The chemical problem at this site is to cover exposed hydrophobic side chains while also satisfying the acidic and polar groups around them. The target is the molybdopterin synthase sulfur carrier subunit from Planctomycetota, and the design is a helical minibinder of 70 residues.

Target sequence: MNCNRLSYNLSSGIRFTSRYQSAELPMAITIEVPSVLQAQCDGVDEIQLNASTVGDALHQLKSQSPDLYAAVCNEHGHLLTHINLFVNSSMLPKAAVNQHPLTDGDVITLFQIIAGG

Starting binder: MNELVLRMEKINEELFKELAKNGKVSPEEKSDYLERMKKLYEEAEKKGDKKAIRMYKIMHELYEEYIKNQ

Folding the sequences together gives this model.
């Protein structure tokens, strides 16, 4: 599904078309996949999605890349313990992940830490 | 561009493998990690490599969360 890009016409200076599109429309976002997880998505390092929240993005990931989803989320849609999620470069607390809103051009990064024995 | 990210990932994996193996990371290992990552960050900024800049910031947050205060 292609994302509608918001365009601003600077020559007019008074365009407000973006205002009533922001709350209900999914945002064009990228999921970056680190090298250790790329085997679960055919070696792909980026996935393009249209989502309004991080939870929505993860739900769509379940449909598009079920093996990657299973490597990062449990069956209830929560991140696995050894997975951290970042929006742009800020780590999200796991309790806040599913509700976190997305803005057009946001980058979600999934990062697997190495767990000790 | 992806080359810098792969190098950062390798350095980060080495540090976390050491943590997993020994339960801790020495001050010397912390200092070496920070110096190597800073050099890659400086290279990423010079090249305008936005993916590498973002990955550095992510890995610095992981360092602060899991390594810095152990």
């Amino acid at each position: 599904m292609n994302c509608n890009r918001l365009s601003y016409n600077l020559s007019s200076g008074i365009r407000f078309t973006s205002r009533y599109q922001s709350a209900e429309l999914p945002m064009a976002i990228t999921i970056e996949v680190p090298s250790v997880l790329q085997a679960q998505c055919d070696g792909v390092d980026e996935i393009q999605l249209n989502a309004s929240t991080v939870g929505d993005a993860l739900h769509q990931l379940k449909s598009q890349s079920p093996d990657l989803y299973a490597a990062v989320c449990n069956e209830h849609g929560h991140l696995l313990t050894h997975i951290n999620l970042f929006v742009n470069s800020s780590m999200l607390p796991k309790a806040a992940v599913n509700q976190h809103p997305l803005t057009d051009g946001d980058v979600i990064t999934l990062f697997q830490i190495i767990a000790g024995g | 561009m992806n080359e810098l990210v792969l190098r950062m990932e390798k350095i980060n994996e080495e540090l976390f493998k050491e943590l997993a193996k020994n339960g801790k990371v020495s001050p010397e290992e912390k200092s070496d990690y920070l110096e190597r990552m800073k050099k890659l960050y400086e290279e990423a900024e010079k090249k305008g490599d936005k993916k590498a800049i973002r990955m550095y910031k992510i890995m610095h947050e992981l360092y602060e969360e899991y390594i810095k205060n152990q």

Nothing here is measured in a laboratory: the structures and the effect of every substitution are computed. Each round is compared with the parent sequence, the best design up to that point.

Round 1 combines E9Q in binder helix 1 with M59E and E61Y in helix 3. E9 hydrogen-bonds to target S35, M59 rests on target F111, and E61 hydrogen-bonds to the backbone of target M91. Under these substitutions, predicted binding is far worse. Y61 lies against target F86 and M91, but both hydrogen bonds vanish and E59 only grazes F111. Lost polar contacts and a charge beside an aromatic ring could each contribute.

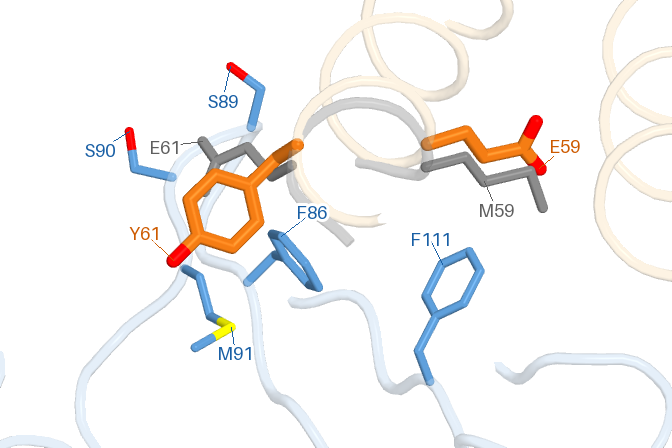
E61Y and M59E near target F86, M91 and F111, with old side chains gray, new ones orange and target residues blue. In every panel, a dashed line is a polar contact in that particular model; the text goes by what most predictions agree on, which may be fewer bonds.

Round 2 tries E9H and L62F, replacing the partner of target S35 and a helix 3 leucine that touches target F86 and F111. The modelled grip on the target loosens. H9 finds no lasting partner, and F62 trades F86 for target I113. Either the missing hydrogen bond or the bulkier ring may be responsible.

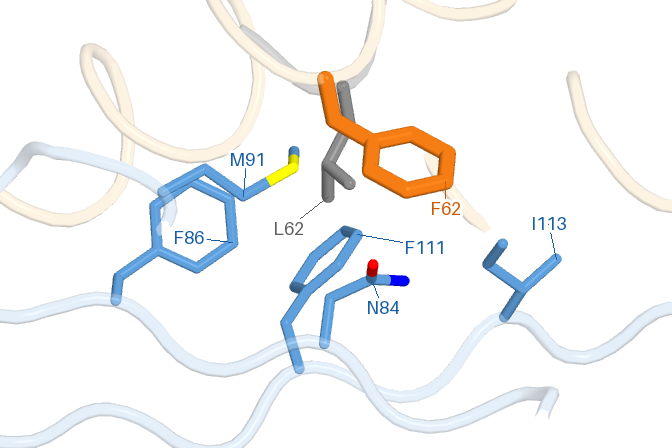
L62F beside target F86, F111 and I113.

Round 3 makes I58V, where the helix 3 isoleucine sits against target F86, S89 and T109. The prediction is that I58V favors complex formation, and it enters the parent sequence. Valine keeps all these neighbors, while binder R54 gains a backbone hydrogen bond to S89 and binder F16 reaches target I113. Removing a methyl group may let the helix seat better.

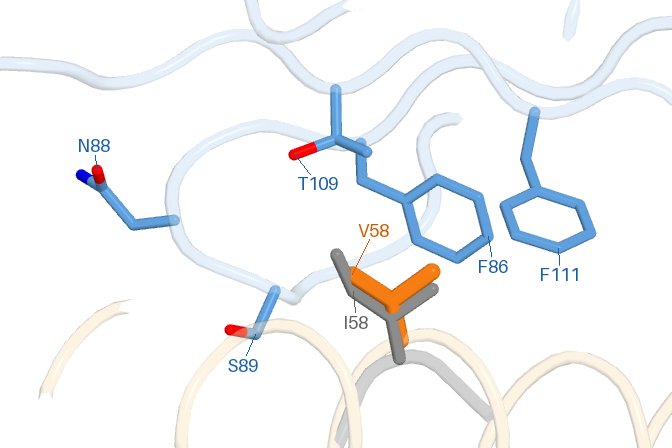
I58V among target F86, S89, T109 and F111.

Round 4 introduces K51E in helix 3, where lysine forms salt bridges with target D45 and E46. The variant is predicted to be a far poorer binder than the parent sequence. E51 lies close to target E32 and E46, so repulsion between carboxylates probably replaces the attraction.

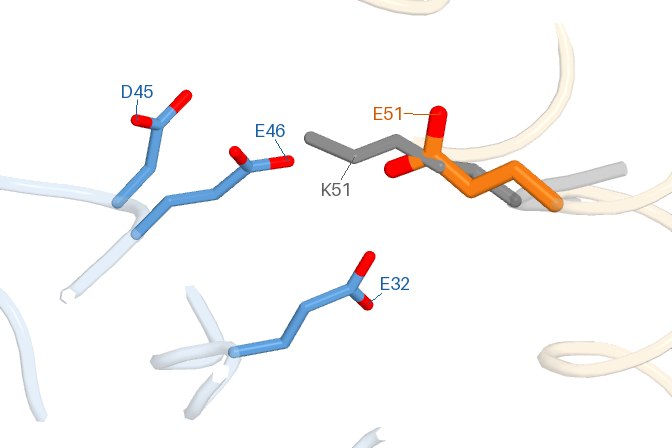
K51E facing target E32, D45 and E46.

Round 5 pairs N12T with K51R. N12, in helix 1, touches target F111, and K51 bridges to target D45 and E46. This variant is a stronger binder in the model, and both substitutions are kept. T12 stays on F111, while R51 forms salt bridges with target E32 and D45 and a hydrogen bond to the D45 backbone. Arginine's broad charged group or threonine's methyl group could account for the gain.

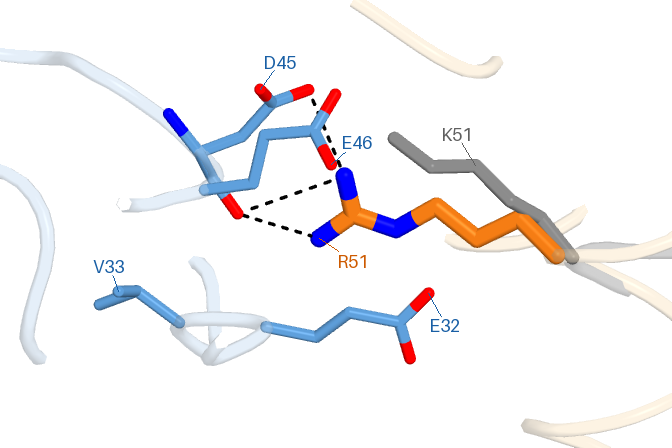
K51R beside target E32, D45 and E46.

Round 6 brings M1S, E29A and M59V. Binder M1 and E29, in a loop and helix 2, have no steady contact with the target, while M59 touches target F111. Together they leave the predicted hold tighter, and all three are carried forward. V59 remains on F111 and binder M55 regains a contact with that ring. A compact valine may make room for its neighbor, though the other two substitutions could also matter.

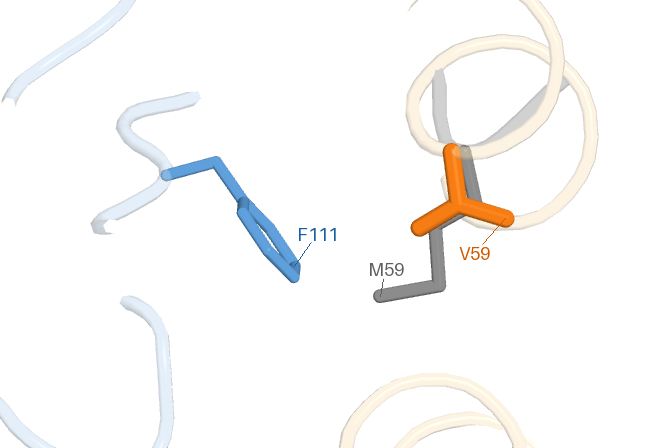
M59V next to target F111.

Round 7 tests F16D and R51E. F16, in helix 1, lies on target I113, and R51 engages target E32 and D45. With this pair, computed binding is much worse. D16 keeps I113 and hydrogen-bonds to the backbone of target I114, but E51 sits near E32 and E46. Repulsion as in round 4 is a likely cause, and the effect of F16D cannot be separated.

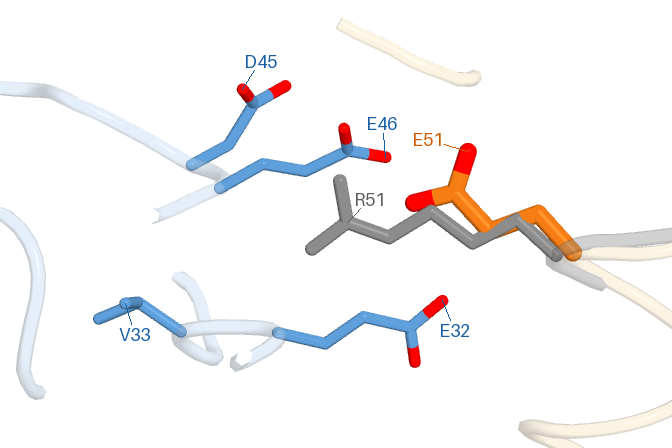
R51E facing target E32, D45 and E46.

Round 8 makes V58I, at a valine that now touches target F86, S89, T109 and F111. The variant's predicted grip loosens. Isoleucine lacks the F111 contact, and binder E61 slips off target S90. This agrees with round 3 and suggests that space here is tight.

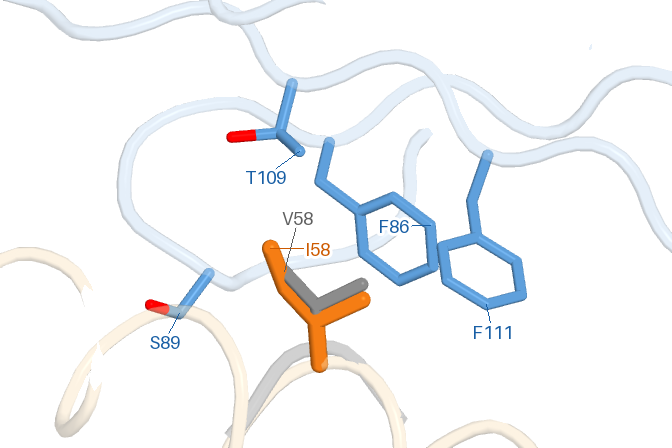
V58I among target F86, S89, T109 and F111.

Round 9 tries R51K, where arginine touches target E32 and holds D45 by both side chain and backbone. The model suggests that complex formation is essentially unaffected, so the parent sequence keeps R51. Lysine bridges to target D45 and E46 instead. Positive charge seems to count for more than the group carrying it, which cautions against crediting round 5 to arginine.

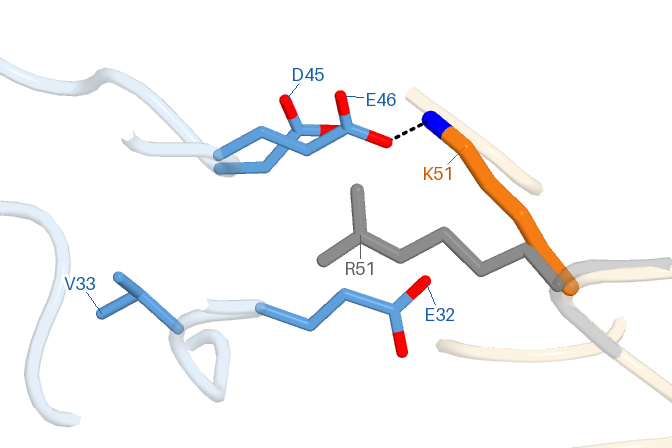
R51K beside target E32, D45 and E46.

Round 10 combines R51K and V58I, altering the contacts with target E32 and D45 and with the surface around F86 and F111. It is likely a poorer binder than the parent sequence, by prediction. K51 bridges only to target E46, and I58 again misses F111. The two single substitutions point to V58I as the main cost.

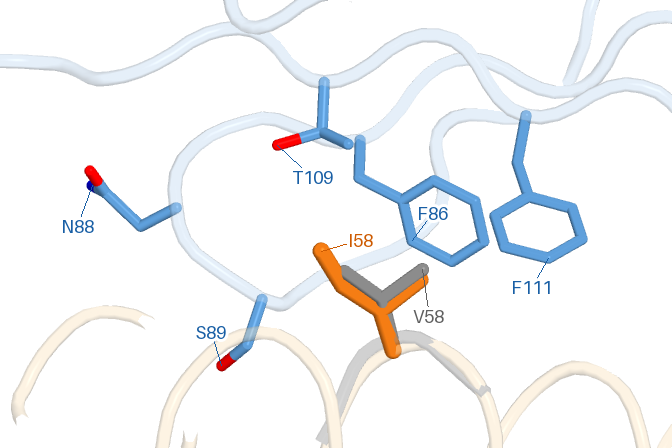
V58I near target F86, S89, T109 and F111.

Round 11 introduces A20L in helix 1, where alanine just brushes target I114, A115 and G116. The modelled variant binds much like the parent sequence and is not adopted. Leucine does settle against I114, but a contact with this terminal loop, which may be flexible, appears to add little.

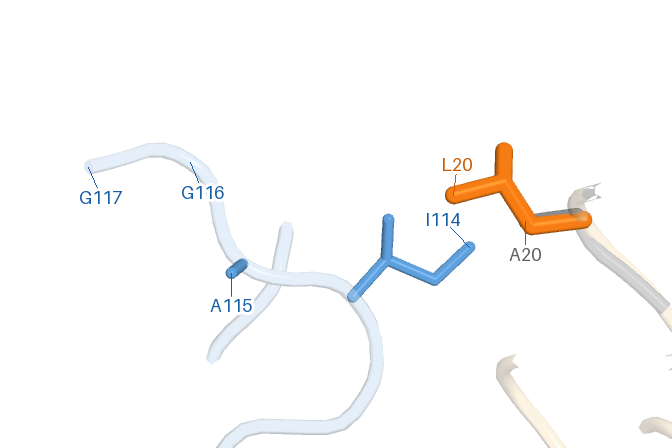
A20L alongside target I114, A115 and G116.

Round 12 makes E9S, F16V and V58L. Binder E9 touches target P34 and hydrogen-bonds to S35, F16 rests on target I113, and V58 lies against target F86 and F111. The predicted hold is left far looser. No reliable bound arrangement emerges, so contacts cannot explain the loss. Shortening two helix 1 side chains and enlarging position 58 are all plausible causes.

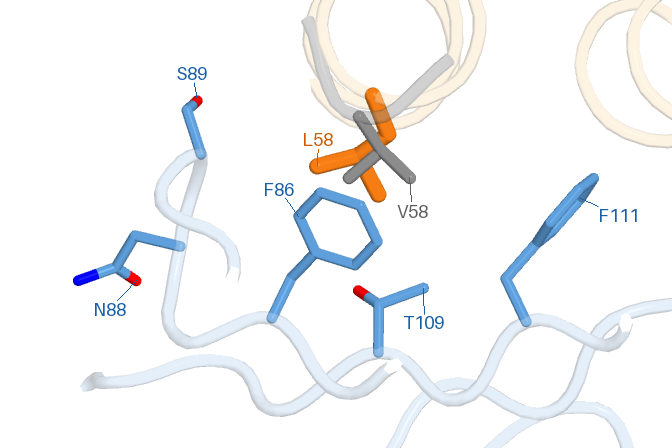
V58L with target F86, S89, T109 and F111.

Round 13 tests R54M in helix 3. The arginine forms a salt bridge with target E32, touches target V107 and hydrogen-bonds through its backbone to target S89. Under R54M, binding is expected to be far worse. The model cannot place the binder with confidence. Methionine is long and flexible but uncharged, so losing the salt bridge is a reasonable explanation.

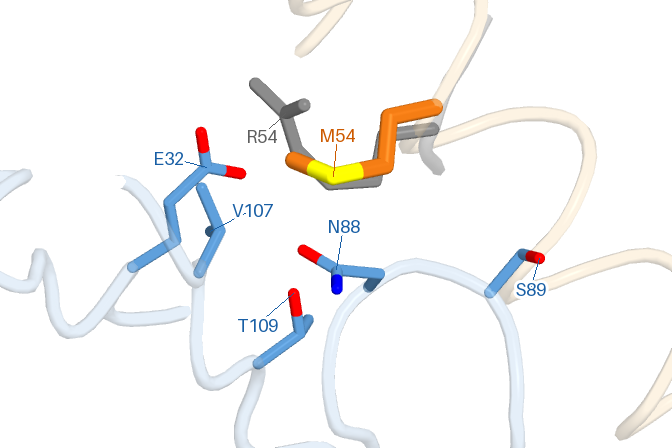
R54M near target E32, S89 and V107.

Round 14 combines F16L, R51M and V59Y, whose original residues meet target I113, the acidic pair E32 and D45, and F111, respectively. The computed grip loosens greatly. With the complex uncertain, there are no new contacts to read. Neutralizing position 51 or crowding F111 with tyrosine might be involved, but no substitution is isolated.

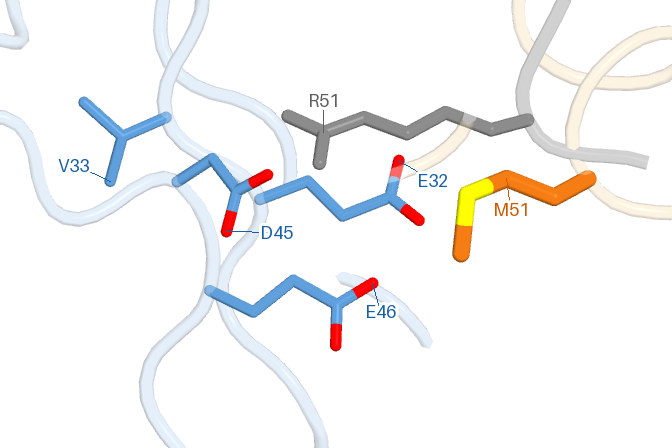
R51M beside target E32, D45 and E46.

Round 15 makes R54D, at the arginine that pairs with target E32 and touches V107. R54D is predicted to strongly disfavor complex formation. Again no dependable structure results. Aspartate could repel E32, but neutral methionine also fares badly, so the absence of arginine's charge may be enough.

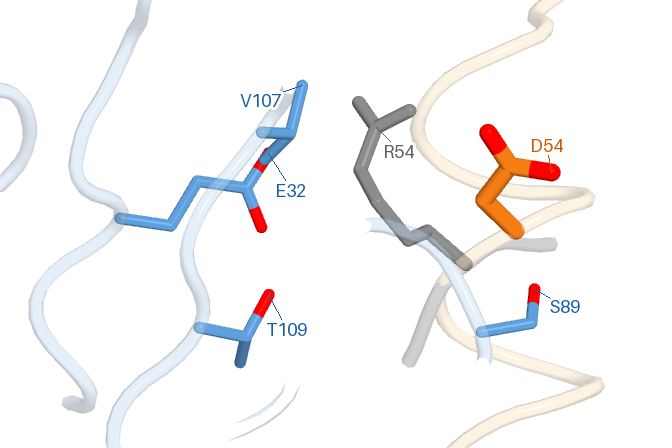
R54D near target E32, S89 and V107.

Round 16 pairs K57S with V58I. K57, in helix 3, leans on target S89, and V58 touches target F86, S89, T109 and F111. The forecast is a far poorer binder than the parent sequence. S57 scarcely reaches S89, and I58 lacks F111. The drop exceeds that of V58I alone, suggesting that lysine's length or charge contributes.

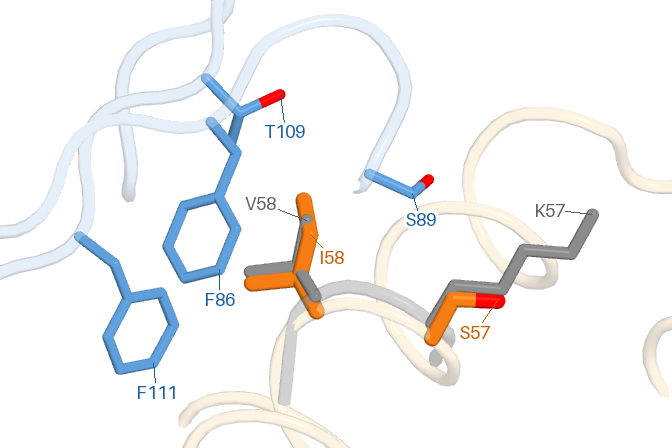
V58I and K57S against target F86, S89, T109 and F111.

Round 17 introduces R54A, K57S and L62N. Binder R54 pairs with target E32, K57 touches target S89, and L62 nestles among target N84, F86, M91, F111 and I113. This variant is a much weaker binder in the prediction. Its placement is unresolved. Losing R54 could suffice, and a polar asparagine probably suits the largely hydrophobic surroundings of position 62 poorly.

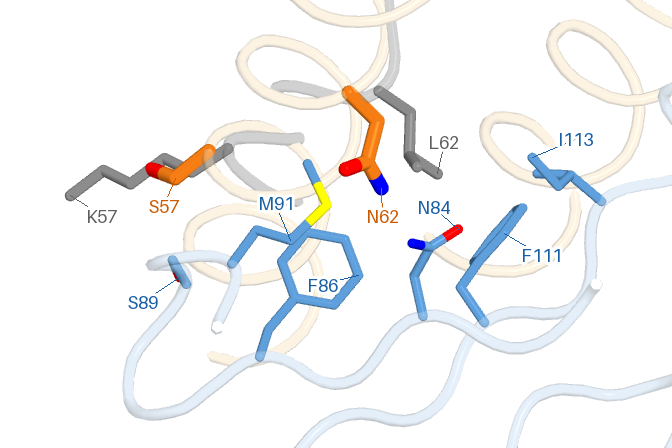
L62N and K57S laid onto the parent sequence's pose, with target F86, S89, M91 and F111.

Round 18 tries L6E, F16L and V58I. L6, in helix 1, skims target S35, F16 lies on target I113, and V58 contacts the surface around target F86 and F111. They leave the modelled hold looser. E6 remains marginal, L16 hardly reaches I113, and I58 misses F111. The result resembles V58I alone, so the other two have no clear added cost.

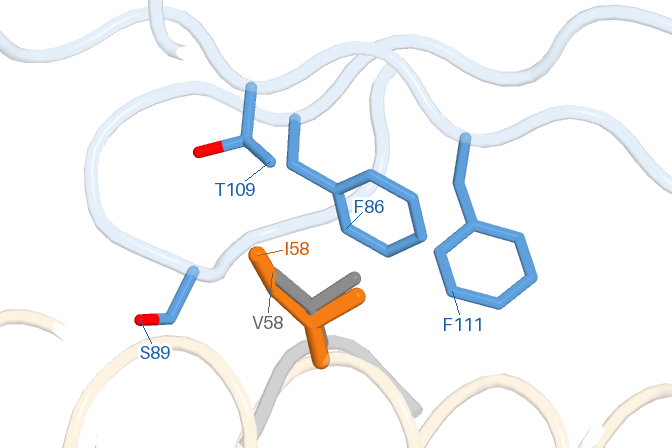
V58I beside target F86, S89, T109 and F111.

Round 19 makes E65L in helix 3, where glutamate touches target M91. Under E65L, predicted binding is about the same, and the parent sequence stands. Leucine also touches M91, so the hydrocarbon portion of either side chain may be sufficient.

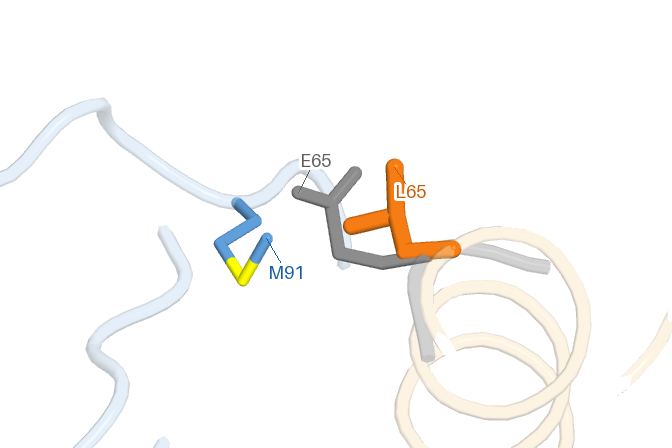
E65L next to target M91.

The best design overall comes from round 6 and carries M1S, N12T, E29A, K51R, I58V and M59V. Its interface is modelled with confidence, and it is predicted to bind far better than the starting binder.

Final binder: SNELVLRMEKITEELFKELAKNGKVSPEAKSDYLERMKKLYEEAEKKGDKRAIRMYKVVHELYEEYIKNQ

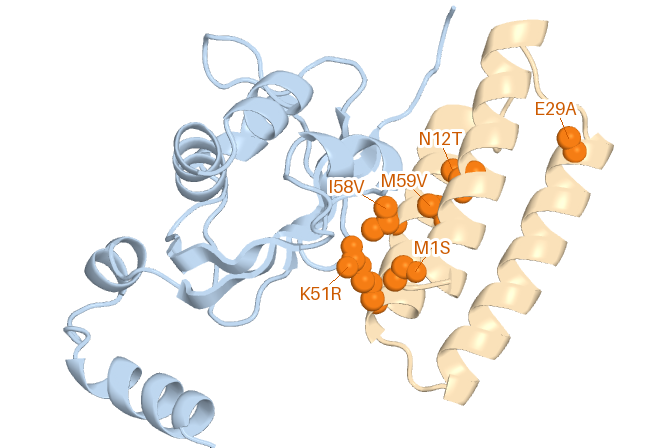
The whole final complex, with the target pale blue, the binder pale orange and side chains that differ from the start as orange spheres.

The predictions favor a binder whose helix 3 offers positive charge to the target's acidic residues and well-fitted aliphatic side chains to its aromatic ones. Binder position 54 wants arginine opposite target E32, and position 51 wants arginine or lysine near target D45 and E46. Valine is preferred to isoleucine at 58, against target F86 and F111. The evidence for L62, V59, T12, K57 at target S89, and the hydrogen bonds from E9 and E61 to target S35 and M91 comes from combined substitutions, so it is less certain. Leucine at 20 or 65 brings no predicted gain. The changes to avoid are an acid at 51, an acidic or neutral replacement at 54, and extra bulk at 58.